Variants of an antibody Fv against a Gallibacterium helicase

The target was a helicase from Gallibacterium, represented by this sequence: MFWSDEEDVISHQYAYFSIKGVQYIIDFSSDPDLIANFTELDSRICEIVAGHHSYTVKFAVREYYEDHHNNKYLFDAPEDHNFGRKDIQQLKEFLEKFLYEHFKQYQVECYCFIAERDSLNRMYRKMCKRRHLLLADFEPIYGLGNEQNCFIIKTPLYKER

The starting Fv, numbered sequentially along each chain, was: VH: QVQLVQSGAEVKKPGSSVKVSCKASGGSQRYRFIHWVRQAPGQGLEWIGRIYAGYGRTNYNQKFKGRATITADKSTSTAYMELSSLRSEDTAVYYCARPHDFFTRGLAYWGQGTLVTVSS VL: QIQLTQSPSSLSASVGDRVTITCSASSSRRSMYWYQQKPGKAPKAWIYYTKKLYSGVPSRFSGSGSGTDYTLTISSLQPEDFATYYCQQTQRYTYTFGGGTKVEIK

Predicted structure:
Amino acid sequence: MFWSDEEDVISHQYAYFSIKGVQYIIDFSSDPDLIANFTELDSRICEIVAGHHSYTVKFAVREYYEDHHNNKYLFDAPEDHNFGRKDIQQLKEFLEKFLYEHFKQYQVECYCFIAERDSLNRMYRKMCKRRHLLLADFEPIYGLGNEQNCFIIKTPLYKER
Amino acid sequence: QVQLVQSGAEVKKPGSSVKVSCKASGGSQRYRFIHWVRQAPGQGLEWIGRIYAGYGRTNYNQKFKGRATITADKSTSTAYMELSSLRSEDTAVYYCARPHDFFTRGLAYWGQGTLVTVSS
Amino acid sequence: QIQLTQSPSSLSASVGDRVTITCSASSSRRSMYWYQQKPGKAPKAWIYYTKKLYSGVPSRFSGSGSGTDYTLTISSLQPEDFATYYCQQTQRYTYTFGGGTKVEIK
């Protein structure tokens, strides 16, 4: 289940999960200004999301998310952990399951996310190509932005115009 | 620790240009948005514009369109702001600043400032 | 273009006083950001998303507001709170700052 913060016209939901003792947060936001950050990176993103119920998605180490005084970048890998292949697989499964559960609850048409480091970009591309069964009917679009690090997922509710 | 280190103070004549640099060091080197903000003596903060490093997309305060040029060199983690056709009212401290990440809008980190003095 | 009007432009208050600073937007906003600046120093990020404090900001500070009207409140003014406070809004990629409120200790 998701925890929710509500501000004026912004709908925002988040959840926590743990892998090998590292606590993560996944965060979903309907903030139009965050969507605008994506449409400024690639006109194709604007064409896809315009007129559709859209959310931005991010995940991060919880400590980095909650400590804006810390100079760690939000998307940095956790310190003091040696994640192996099975840990990365578990991370992918959590992200995919939370995306599906959020879609079911909030009836979202598009999800937008960005990989701000190369290893994250590679992980997201692999997830798009080898999706969990729950996401079989979702359509990922990758290679967006001039650094080819922006991603859109069209849900089954997305209707072409 | 993330630090934004700016170039030193400059004295310029009216009609000339100035280019201020802002180098990120320490902590993560993956900053994306860099903003420029100025403050004239005894006055408030004025947003000049921003750049998304790597992609190079810029957005400007309309007041500065045609005079301000923001660039970045990702290989050196350095952003630049150039202001042309300088006038005495451009005398100010120029700050670079950045948000914590792609998904936050508050300017969490600030450079030390660069005083630009425009006088004949 | 969104304009932000802060009031008062300056105020004097005693240690222990409750201080309230307002920021009025020319049209409705989604959230407001606040900065503290001491003389000769760069601004410091203080409040984000209207009411959330950056790490290290004392709990005597709070933010509130919606629509066009936003406030920063100091519940019990301390000597180290002597500074100028700026509000800031965003609209897509455009940033706007208020004119500032200077807080002086009596």

Every gain, loss and neutral result below, like every structure, was computed rather than measured.

The first variant changed F to W at heavy position 103, where the phenylalanine lay among target F38, T56, K58, F75 and I114. Predicted affinity decreased sharply, and the starting design remained the baseline. The variant could not be placed reliably on the target, possibly because the larger indole did not fit this mostly hydrophobic pocket.

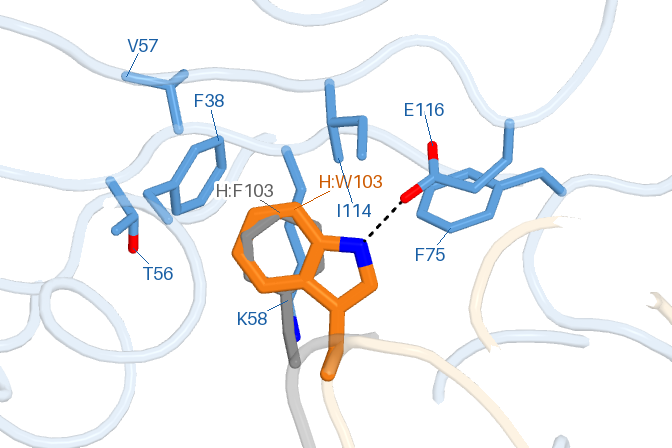
Heavy F103 (gray) and its replacement W (orange) are shown with target residues (blue), including F38, K58 and I114. Only one of the repeated predictions is pictured each time, with dashes for its possible hydrogen bonds; the discussion ignores those that don't recur across predictions.

Next came R to I at heavy position 105. The arginine had touched target D33 and L34, hydrogen bonding to the D33 backbone and to N37. Predicted affinity increased, and this variant became the baseline. Isoleucine kept only the L34 contact. A compact hydrophobic side chain probably suited that leucine better than arginine, whose hydrogen bonds may not have repaid the cost of partly burying a charge.

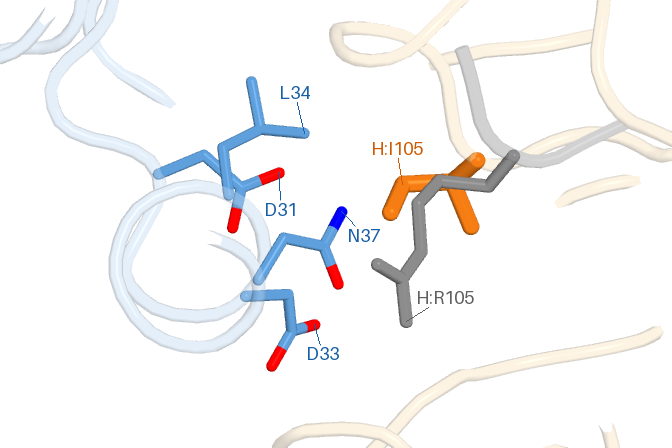
R to I at heavy position 105 is shown beside target D33, L34 and N37.

Heavy R57 formed a salt bridge with target E40 and a hydrogen bond to its backbone. Changing R to K at position 57 left predicted affinity about the same, so the edit was not kept. Lysine preserved the salt bridge, suggesting that either positive side chain could serve and that the backbone bond added little.

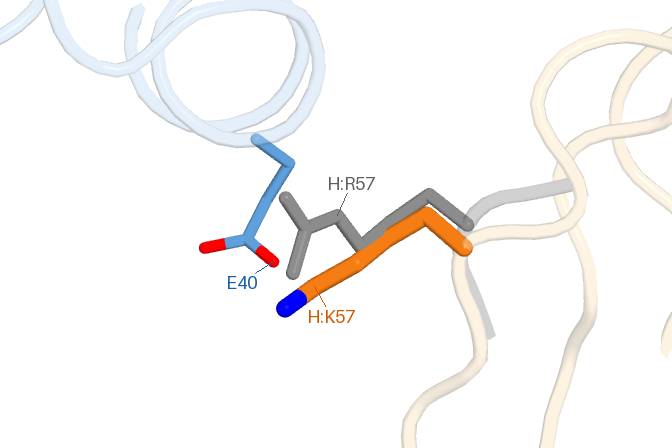
R to K at heavy position 57 is shown with target E40.

Another variant changed F to V at heavy position 103, removing a ring that contacted target F38, T56, V57, K58, F75 and I114. The calculation found little difference, and phenylalanine stayed. Valine retained target F38, T56 and K58 and also reached L34. The pocket apparently accepted a smaller nonpolar group in place of an aromatic one.

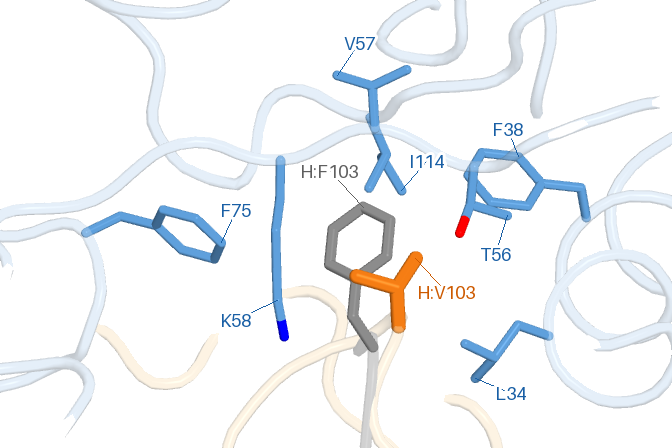
F to V at heavy position 103 is shown among target L34, F38, T56, K58 and I114.

In the light chain, Y to T at position 93 replaced a tyrosine resting against target E40. The calculation favored this edit, and it joined the baseline. Threonine still touched E40, while heavy Y55 gained contact with target G145 and hydrogen bonds to N149 and the N146 backbone. Heavy K74 lost its salt bridge to target E147. The smaller residue may have let the Fv settle differently, with the benefit arising away from the edit.

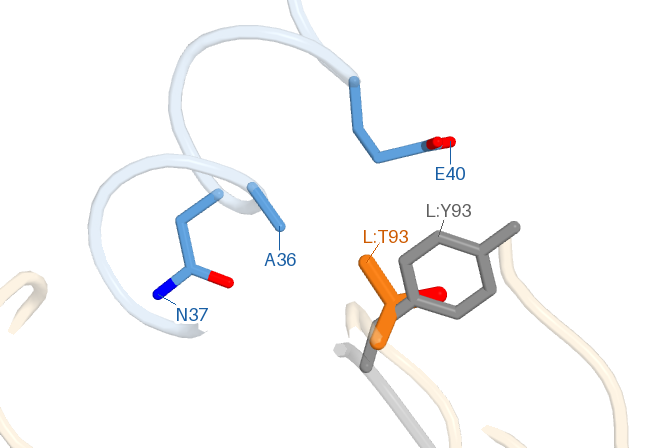
Y to T at light position 93 is shown near target A36, N37 and E40.

The edit Y to F at heavy position 52 removed the hydroxyl from a residue that touched target L41 and hydrogen bonded to E116. Predicted affinity was essentially unchanged, and the baseline stood. Phenylalanine lost that bond but contacted both L41 and I114, and salt bridges around heavy R30 and R32 rearranged. Added nonpolar contact may have offset the missing hydrogen bond.

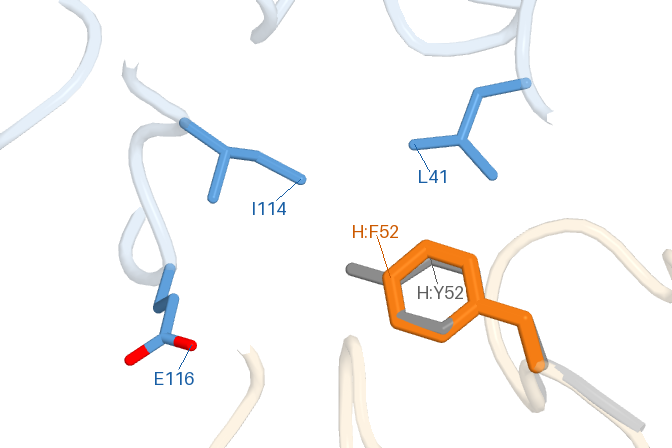
Y to F at heavy position 52 is shown with target L41, I114 and E116.

At light position 55, S to M replaced a serine hydrogen bonded to target H69. The computed effect was neutral, so serine was retained. Methionine lay against target D67 and H69, apparently trading a polar bond for surface contact of similar value.

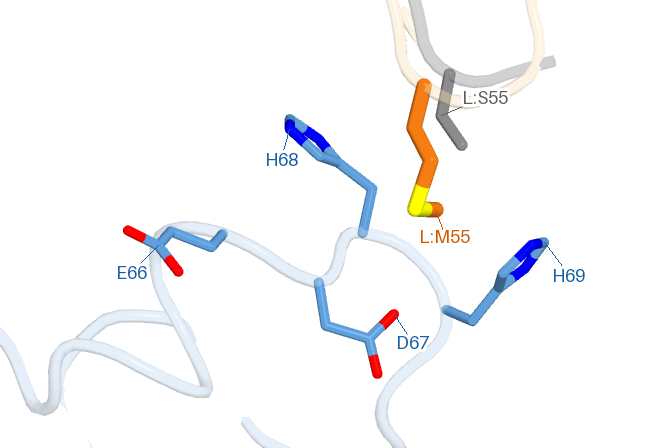
S to M at light position 55 is shown along target E66, D67, H68 and H69.

One variant combined Q to Y at heavy position 29, R to Y at heavy position 32, and R to G at light position 92. Heavy Q29 had no lasting contact, and heavy R32 formed a salt bridge with target E147. Light R92 touched target A36, hydrogen bonded to T39, paired with E40 and bonded through its backbone to D33. Predicted affinity increased, and all three edits entered the baseline.

Heavy Y29 now lay against target Y73, E116 and R117, heavy Y32 only grazed E116, and light G92 kept the backbone bond to D33. Heavy R30 gained a backbone-to-backbone bond with target E116 and a salt bridge to D118, while losing Y73 and D76. The new contacts may have outweighed the lost charge pairs, but no single edit could be given the credit.

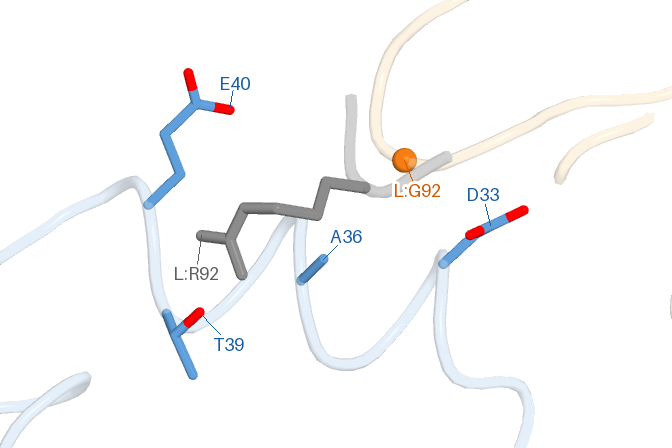
R to G at light position 92 is shown with target D33, A36, T39 and E40.

Light G92, whose only contact was its backbone bond to target D33, was then edited from G to S. The calculation disfavored serine, and glycine stayed. The bond survived, so the local contacts did not explain the decrease. Farther away, heavy R30 lost its bond to target E116, and heavy Y31 lost contact with E116 and N149, perhaps reflecting a shift of the whole Fv.

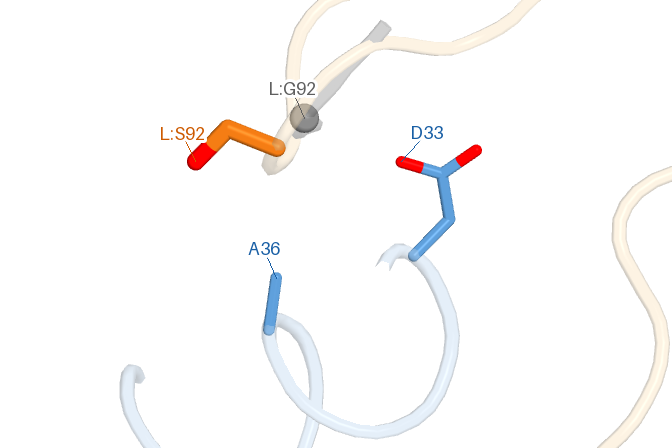
G to S at light position 92 is shown beside target D33 and A36.

The following variant changed F to H at heavy position 103. In this baseline, phenylalanine contacted target L34, F38, T56, C112, F113 and I114, and its backbone bonded to K58. Predicted affinity decreased, and the edit was dropped. Histidine touched target F38 and K58 and hydrogen bonded to E116 and the V57 backbone, but gave up most of the hydrophobic contacts. Alongside the valine result, this suggested that nonpolar character mattered more than having a ring.

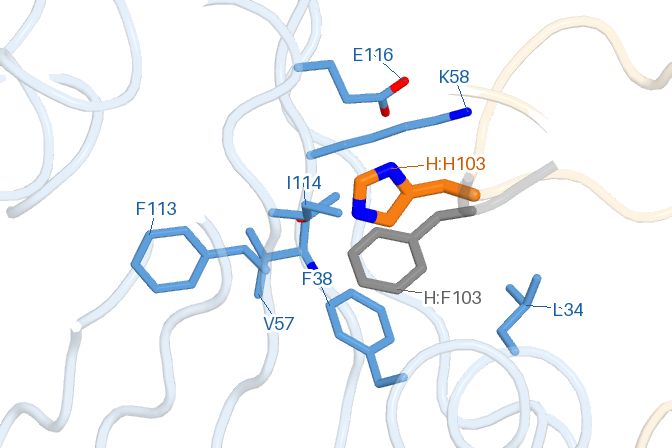
F to H at heavy position 103 is shown among target F38, V57, K58, I114 and E116.

Light Y54 rested against target H68. With Y to W at position 54, predicted affinity held about level, and the baseline was kept. Tryptophan met the same histidine, so its larger ring seemed to find little extra surface to use.

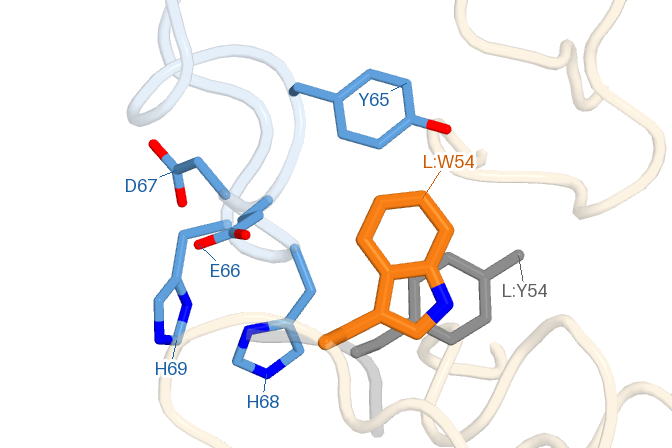
Y to W at light position 54 is shown with target H68 and its neighbors.

Next, D to Y at heavy position 101 replaced an aspartate that touched target L74 and formed a salt bridge with K58. The calculation strongly disfavored the variant, and aspartate stayed. No dependable model of the complex emerged. Plausibly, the edit both deprived target K58 of its charge partner and crowded the binding loop.

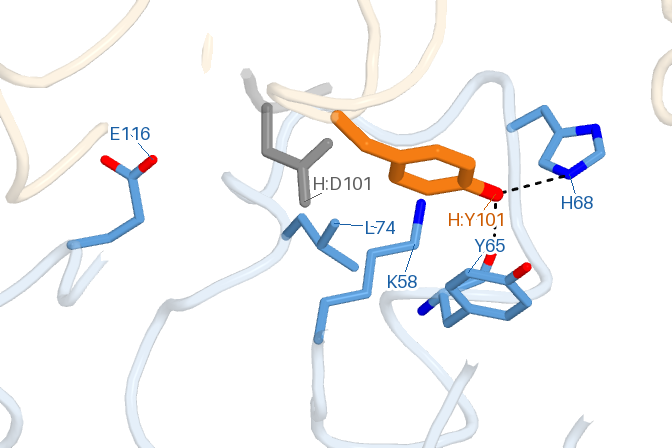
D to Y at heavy position 101 is shown near target K58, H68 and L74.

Three heavy edits were then made together: R to E at position 50, Y to V at position 52, and T to V at position 104. The original residues hydrogen bonded to target N37, E116 and K58, respectively, and the tyrosine also touched L41 and I114. A large decrease in predicted affinity followed, leaving the baseline in place. The variant's placement was too uncertain to assign contacts. Lost hydrogen bonds, a missing ring or a new negative charge facing an acidic surface could each have contributed.

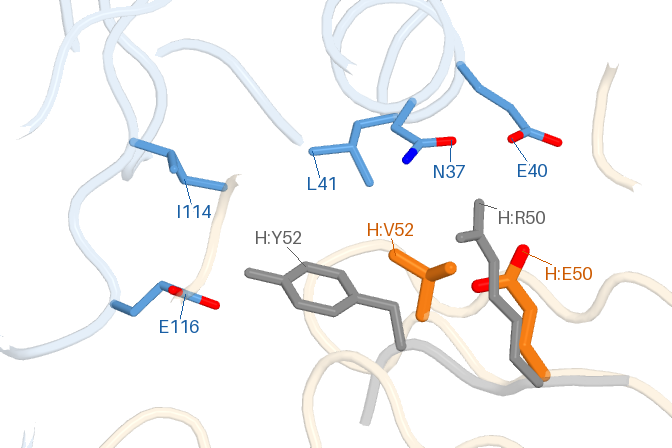
R to E at heavy position 50 and Y to V at heavy position 52 are overlaid on the baseline's pose, with target N37, E40, L41 and E116.

A further variant combined S to W at heavy position 28, N to K at heavy position 59, and I to W at heavy position 105. The serine had only brushed target Y73, D76 and R117, the asparagine hydrogen bonded to E40, and the isoleucine touched L34. Predicted affinity decreased steeply, and none of the edits was kept.

Heavy W28 contacted target E116 and R117, which heavy Y29 lost, and heavy R30 lost its backbone bond to E116. Heavy K59 scarcely reached target E40, while heavy W105 spread across D33, L34 and N37. The bulky rings may have displaced better interactions despite new salt bridges elsewhere, though the three effects could not be separated.

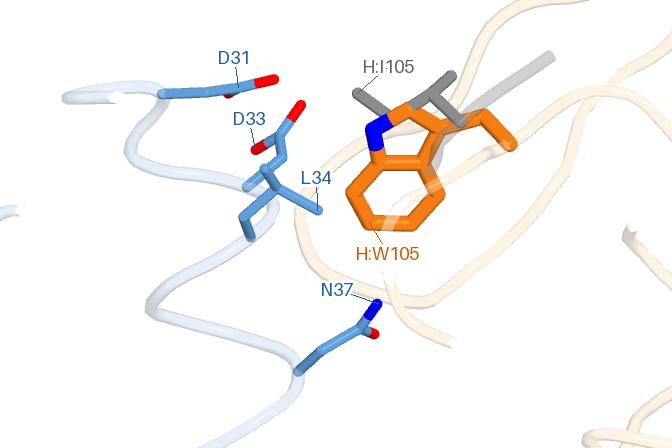
I to W at heavy position 105 is shown beside target D33, L34 and N37.

The best design overall carried heavy Y29, Y32 and I105 with light G92 and T93, and its predicted affinity was far above that of the start. Its sequence was: VH: QVQLVQSGAEVKKPGSSVKVSCKASGGSYRYYFIHWVRQAPGQGLEWIGRIYAGYGRTNYNQKFKGRATITADKSTSTAYMELSSLRSEDTAVYYCARPHDFFTIGLAYWGQGTLVTVSS VL: QIQLTQSPSSLSASVGDRVTITCSASSSRRSMYWYQQKPGKAPKAWIYYTKKLYSGVPSRFSGSGSGTDYTLTISSLQPEDFATYYCQQTQGTTYTFGGGTKVEIK

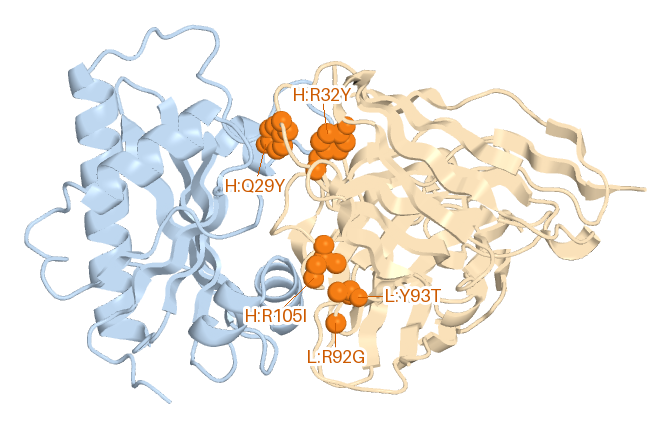
The final complex is shown with the target pale blue, the Fv pale orange and the side chains that differ from the start as orange spheres.

Taken together, the predictions favored a hydrophobic center, with heavy F102, F103 and I105 covering target L34, F38, L41 and I114. Heavy position 103 suited a nonpolar side chain no larger than phenylalanine, and heavy 105 did better with isoleucine than arginine. Around that center, heavy D101 and T104 supplied polar partners for target K58, and heavy R50 bonded to N37. Heavy tyrosines 29, 31, 52 and 55 covered the surface around target E116, L41 and the G145 to N149 loop. Near target D33 and E40, the favored design had small residues, glycine at light 92 and threonine at light 93.

The calculation tolerated conservative swaps at heavy 52, heavy 57 and light 54, as well as methionine at light 55. It disfavored tryptophan or histidine at heavy 103, tyrosine at heavy 101, serine at light 92, and the combinations that removed several polar contacts or added bulky rings at heavy 28 and 105.